# Mutating a minibinder against a Sediminicola histidine kinase

The site on this Sediminicola histidine kinase posed a mixed chemical problem. Its largely helical surface carried leucines and aromatic rings among both acidic and basic side chains, so a binder had to cover nonpolar surface while accommodating charges of either sign.

Target sequence: MKEVPHLNYIRELSGGDEVLEKKFIALIKNEFPIEKEIYLENLEDKKYKDTRQMVQKLKPKLNFLGLQEGYRLALRYEEDLQYEDPKLQKEFLEILERIESYINTL

Starting minibinder, 93 residues: MKKIKSLKDVEKAFKLVEKALENLYNYSKEKVMRTIKHIFKELVGDSPELKEFMDDIIERAEELIKKGKLDNAIEFLKLGFKVLLSEVEKEEQ

Structure prediction before any mutation:
Amino acid sequence: MKEVPHLNYIRELSGGDEVLEKKFIALIKNEFPIEKEIYLENLEDKKYKDTRQMVQKLKPKLNFLGLQEGYRLALRYEEDLQYEDPKLQKEFLEILERIESYINTL
Amino acid sequence: MKKIKSLKDVEKAFKLVEKALENLYNYSKEKVMRTIKHIFKELVGDSPELKEFMDDIIERAEELIKKGKLDNAIEFLKLGFKVLLSEVEKEEQ
């Protein structure tokens, strides 16, 4: 079964404060599409150092949305990109698309 | 007076937050939080509404620290900085 995004960690961080929770969600909704777009542009241009930097920026959002397996995959992908090896790009894109679908429902 | 206005000032402020938080496990938590409060105060300036929001963020972070959830406090404060920055930018429009 594929890992499903959720808000349990954001809610734990916020301590039940709905105002903080909503602002954290809004921040992720505002930042994620921009970061995804830049990531895809860098990857398409084979700018692997810049691609790795965008994986680093996207990685915390995987953790915040409870995607623990996805976070571990991002760590491996980040390491691979240091050696200009984008072999995990398909798997990482699938994670990004699951995040995108999820945040659009929020 | 000392409002953070430029993209370089913002990047510098966030790096100072990250550097201060690296010390949360090894240094006085009170000293680390004093540094964080100072940076956040410079970010929000004189706005009463933003100061109240900042205080809510700081209070929650201190609860997490008190419960020994230091990793949670670190991630929460990094998010809190970005949220405060977003609110500052909205107010200046």

All structures and outcomes below were computed from models of the interface, and none was measured. Each candidate was made by mutating the best binder so far, the incumbent, and was compared with it.

## F76D and E87R

The F76D/E87R candidate was dropped, predicted to bind far worse. On binder helix 4, Phe76 had rested against target Leu13, Leu20 and Phe24, and Glu87 had formed a salt bridge with target Lys23. The candidate could not be placed reliably. A carboxylate among nonpolar groups and an arginine facing lysine were both plausible causes, but were not separated.

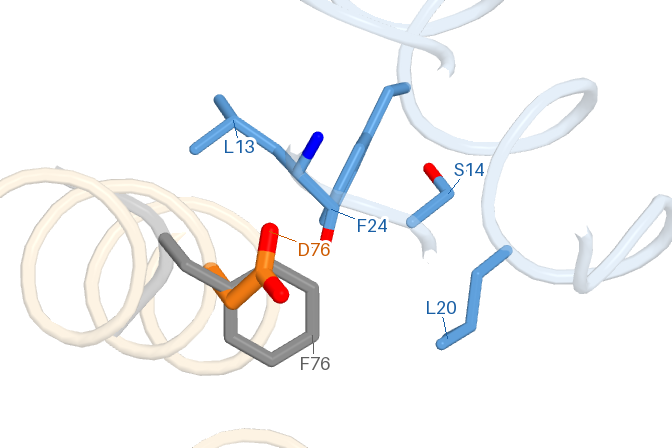
F76D overlaid on the earlier pose, with the old side chain gray, the new one orange, and target Leu13, Ser14, Leu20 and Phe24 blue. The close-ups each come from a single predicted structure, whose polar contacts are dashed; the text goes by what most predictions agree on, which may be fewer bonds.

## N72F

N72F led to a loss of predicted affinity. Asn72, on binder helix 4, had hydrogen-bonded to target Tyr9 and Glu12 and touched Leu13. Phenylalanine lay against target Tyr9, Leu13, Asn63 and Phe64, but the wider contact apparently did not repay the lost hydrogen bonds.

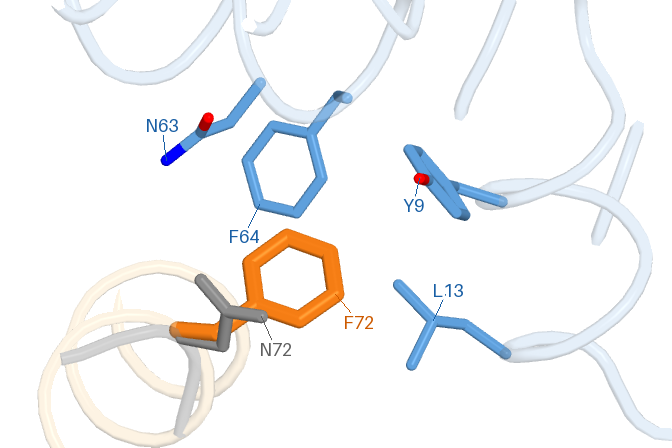
N72F near target Tyr9, Leu13, Asn63 and Phe64, with the old binder overlaid on the new pose.

## E75Q

E75Q pushed predicted binding upward, and this candidate became the incumbent. Glu75, on binder helix 4, had only grazed target Tyr9 and Phe64, whereas glutamine settled against Phe64. A neutral amide was probably easier than a carboxylate to draw out of water beside that ring.

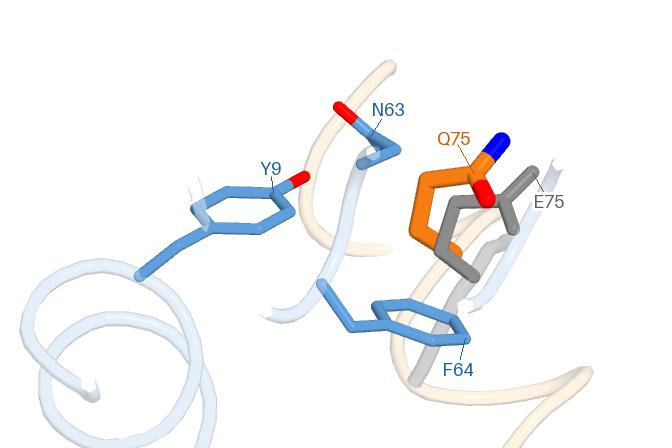
E75Q beside target Tyr9, Asn63 and Phe64.

## Q75Y

Q75Y was unfavorable for modelled binding. Tyrosine kept the contact with target Phe64, reached Pro60 and hydrogen-bonded to Lys61. However, the binder shifted, and its Arg60 and Asn72 lost their hydrogen bonds to target Glu12. The ring seemed to gain local contacts at the expense of others.

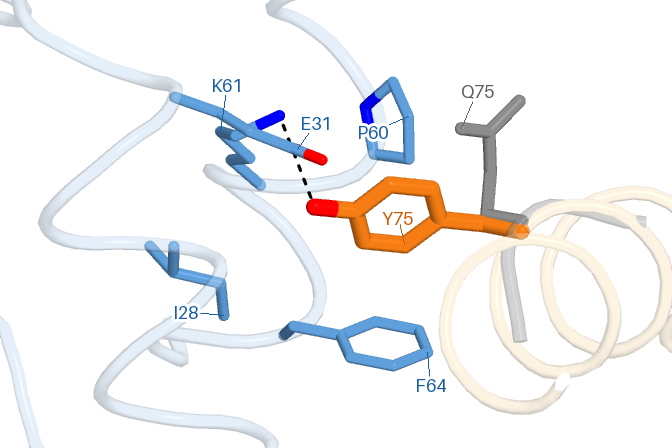
Q75Y near target Pro60, Lys61 and Phe64, with the old binder overlaid on the new pose.

## E87Q

If tested, E87Q was expected to finish far behind the incumbent. The salt bridge from binder Glu87 to target Lys23 dwindled to a glancing contact, and binder Lys82 left target Leu27. The charge pair appeared important, at least in this version of the binder.

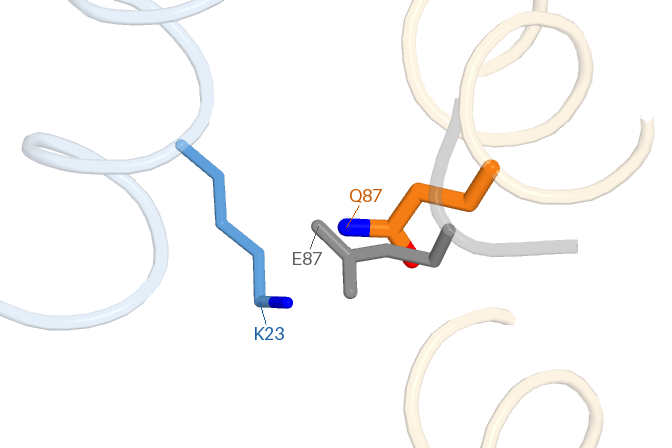
E87Q beside target Lys23.

## R60Y

As a result of R60Y, much predicted affinity was lost. Arg60, on binder helix 3, had hydrogen-bonded to the backbone of target Glu12 and Leu13 and leaned on Ser14. No dependable binding arrangement emerged with tyrosine, which probably could not replace arginine's array of hydrogen-bond donors.

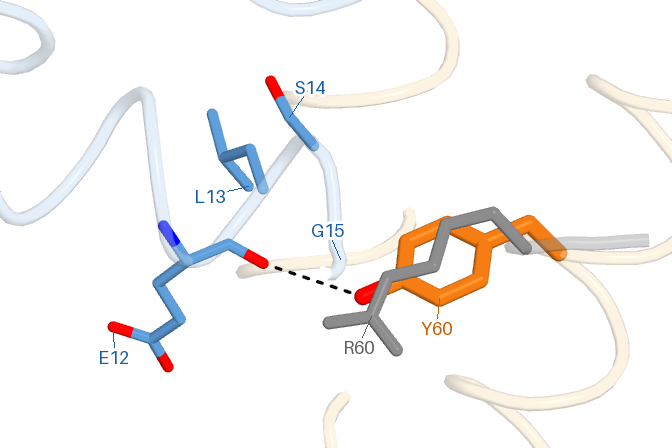
R60Y beside target Glu12, Leu13, Ser14 and Gly15.

## L79W

The L79W candidate was set aside as a weaker predicted binder. Leu79, on binder helix 4, had touched target Phe24 and Phe64. Tryptophan kept both and added target Leu27, Ile28 and Lys61, while binder Lys69 gained a salt bridge to target Glu12. These contacts did not explain the decline.

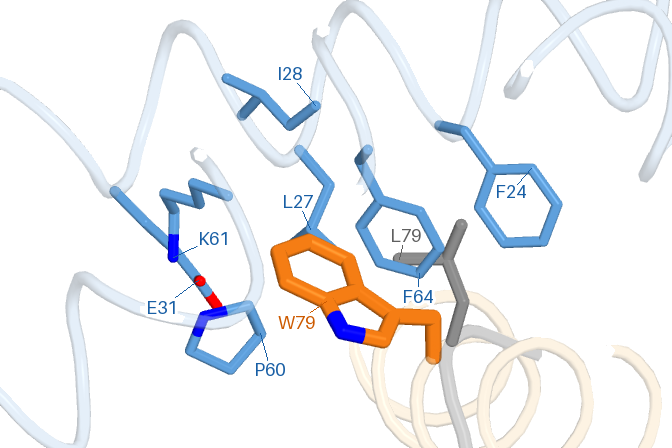
L79W among target Phe24, Leu27, Ile28, Lys61 and Phe64.

## Q75F

Q75F brought a large loss in predicted affinity. Binder Gln75 had rested on target Phe64, but with phenylalanine the binder's placement became uncertain. Together with Q75Y, this suggested that a bulky ring suited the position poorly, despite its aromatic neighbor.

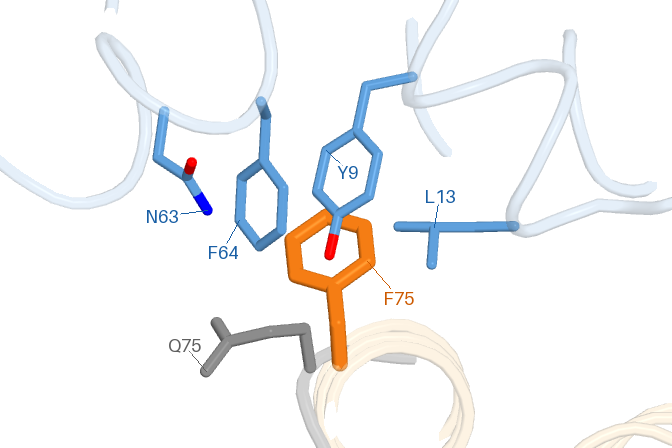
Q75F overlaid on the earlier pose, near target Tyr9, Leu13, Asn63 and Phe64.

## D56R

D56R moved computed binding upward and joined E75Q in the incumbent. Asp56, on binder helix 3, had sat close to the similarly negative target Asp17. Arginine formed a salt bridge with that loop residue and also touched target Val19, probably turning a repulsion into an attraction.

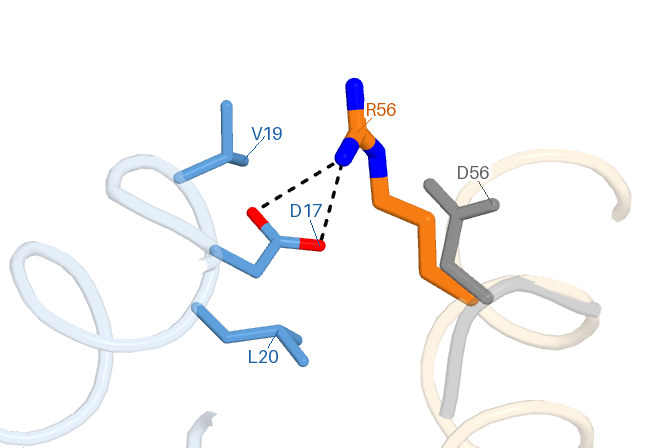
D56R beside target Asp17, Val19 and Leu20.

## Q75E and G80P

Q75E with G80P was strongly unfavorable for predicted binding. In the incumbent's model, binder Gln75 had skimmed target Tyr9, Asn63 and Phe64, and binder Gly80 had just reached target Phe24. The candidate gave no trustworthy complex. Proline may have disrupted helix 4, while Q75E undid an earlier gain, but their shares were unresolved.

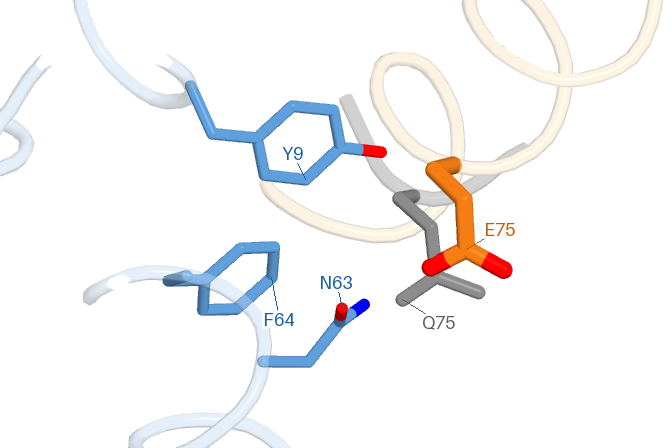
Q75E beside target Tyr9, Asn63 and Phe64.

## K82R

In a test, K82R was expected to come out about level with the incumbent, and it was not kept. Lys82, on binder helix 4, had paired with target Glu31 while lying near the positive target Lys61. Arginine retained the salt bridge and touched target Leu27, so either cation seemed adequate.

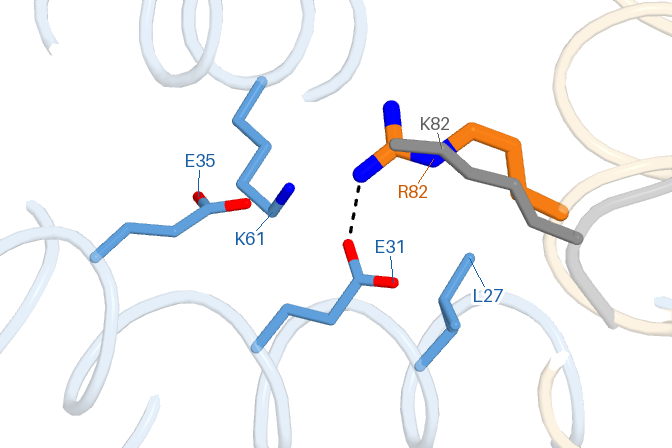
K82R among target Leu27, Glu31, Glu35 and Lys61.

## K31D

With K31D, predicted affinity was essentially neither gained nor lost, and the incumbent stayed. Neither lysine nor aspartate at this position on binder helix 2 contacted the target consistently, which probably explained why a charge reversal mattered so little.

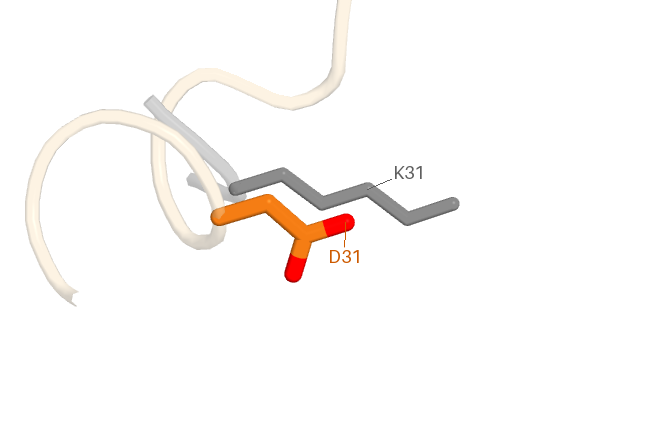
K31D, with no target residue near enough to draw.

## R60V and Q75Y

The R60V/Q75Y candidate was discarded, its modelled binding far worse. Binder Val60 touched only target Leu13, without arginine's backbone hydrogen bonds or its contacts with target Ser14, Gly15 and Leu20. Binder Tyr75 again bonded to target Lys61, and the pose moved. Binder Arg56 lost target Asp17 and Val19, and binder Asn72 lost its bond to target Glu12. Both mutations may have contributed, since Q75Y alone had already hurt an earlier incumbent.

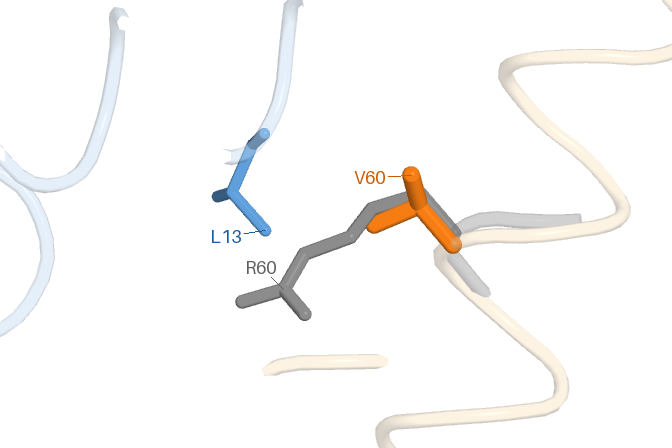
R60V near target Leu13, with the old binder overlaid on the new pose.

## R56E

R56E produced a loss of predicted affinity. Binder Arg56's salt bridge to target Asp17 and contact with Val19 gave way to two neighboring negative charges. Both acids had now trailed arginine here, supporting charge complementarity as the reason.

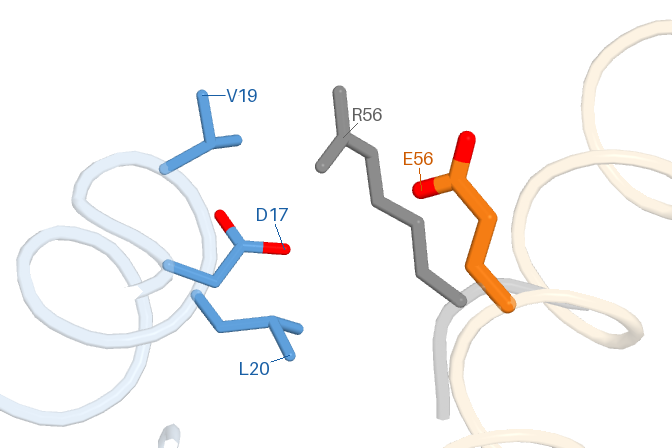
R56E beside target Asp17, Val19 and Leu20.

## E87D

Basically, E87D moved predicted binding nowhere, and Glu87 remained in the binder. The shorter aspartate no longer lay along target Lys23 but preserved the salt bridge, suggesting that side-chain length mattered little while the pairing held.

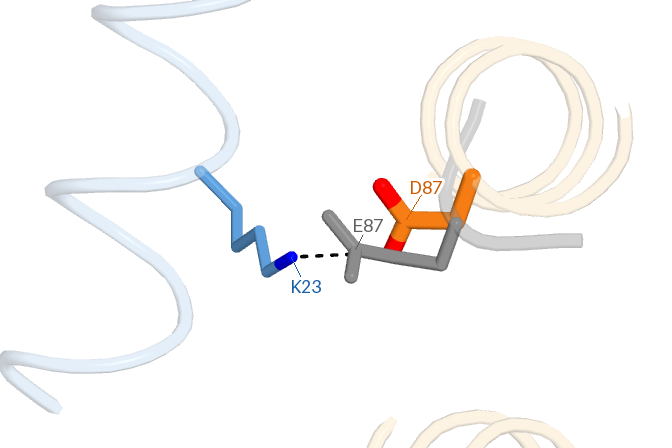
E87D beside target Lys23.

## F53L and F76A

F53L with F76A was favorable for predicted binding, and both mutations entered the incumbent. On binder helix 3, Phe53 had touched target Leu20 and Lys23, and leucine kept only Lys23. Binder Ala76 kept target Leu13 but gave up Leu20 and Phe24, while binder Gln75 gained contact with target Leu13. The mostly reduced contacts did not explain the improvement. Smaller side chains may have let the helices seat more comfortably, but neither mutation was tried alone.

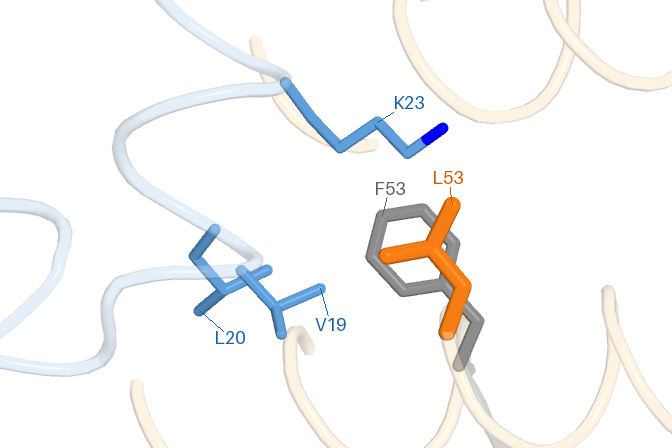
F53L beside target Val19, Leu20 and Lys23.

## N72D and E87Q

If tested, N72D with E87Q was expected to roughly match the incumbent, and neither was carried forward. Binder Asp72 kept the hydrogen bond to target Tyr9 but faced Glu12 with a like charge instead of bonding to it. Binder Gln87 replaced the salt bridge to target Lys23 with a hydrogen bond, and binder Arg60 gained a salt bridge to target Glu12. These new interactions may have offset the losses, in contrast to E87Q alone in an earlier incumbent.

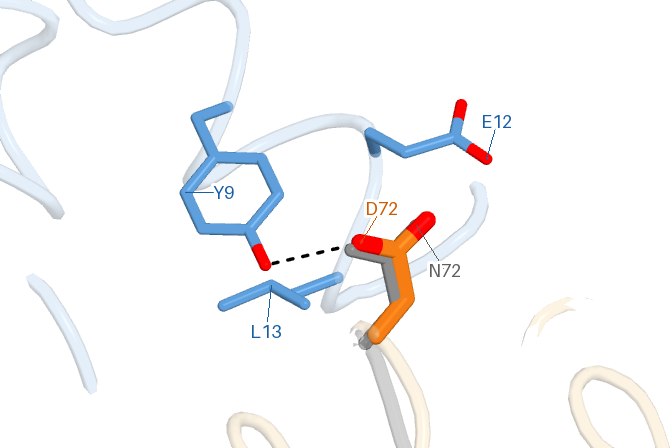
N72D beside target Tyr9, Glu12 and Leu13.

## M33L

As a result of M33L, computed affinity was about unchanged, and the mutation was not retained. On binder helix 2, neither methionine nor leucine made a persistent contact with the target.

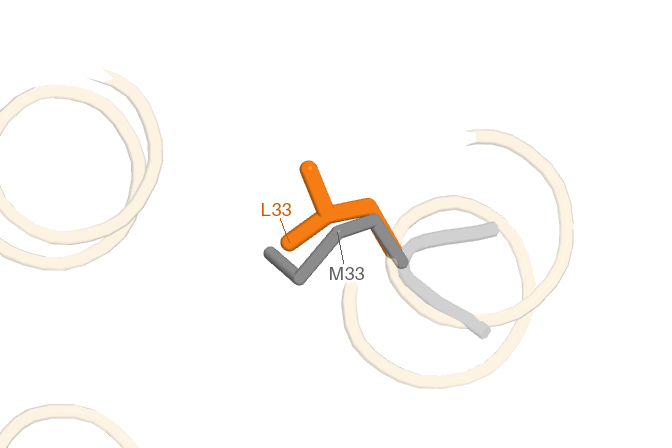
M33L, with no target residue within drawing range.

## The final design and what the predictions favored

The best design combined F53L, D56R, E75Q and F76A. It was predicted to bind far better than the starting design, and its interface was modelled with confidence.

Final sequence: MKKIKSLKDVEKAFKLVEKALENLYNYSKEKVMRTIKHIFKELVGDSPELKELMDRIIERAEELIKKGKLDNAIQALKLGFKVLLSEVEKEEQ

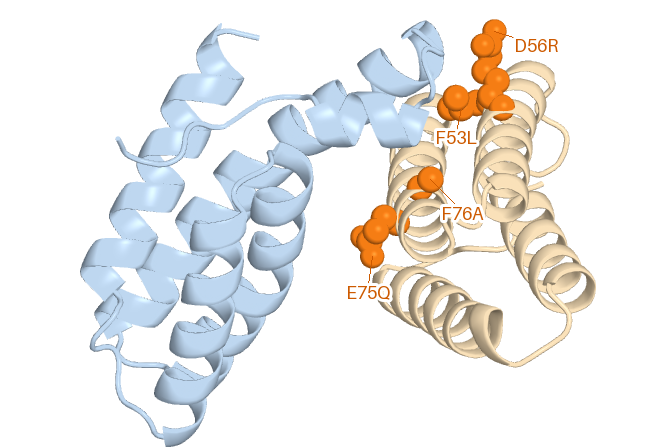
The whole final complex, with the target pale blue, the binder pale orange and side chains that differ from the start as orange spheres.

The predictions favored an interface carried by binder helices 3 and 4, with modestly sized nonpolar side chains at its center. Binder Leu79 and Val83 covered target Phe24 and Leu27, with Leu79 also reaching target Phe64. Binder Leu53 and Ala76 were preferred as a pair over two phenylalanines.

Around that center, the models favored hydrogen bonds from binder Arg60 to the backbone of target Glu12 and Leu13, and from binder Asn72 to target Tyr9 and Glu12, along with a neutral Gln75 on the binder beside target Phe64. They also favored complementary charges: arginine at binder position 56 for target Asp17, lysine or arginine at 82 for target Glu31, and either acid at 87 for target Lys23. Glutamine at 87 was tolerated only in a later design alongside N72D. Lys69, in a binder loop, added a salt bridge to target Glu12.

The predictions argued against aromatic rings at binder positions 72, 75 and 79, even where they added contacts, and against acids at 56 or replacing Arg60. Binder Asp76, Pro80 and Arg87 also looked best avoided, although each was tried only with a second mutation.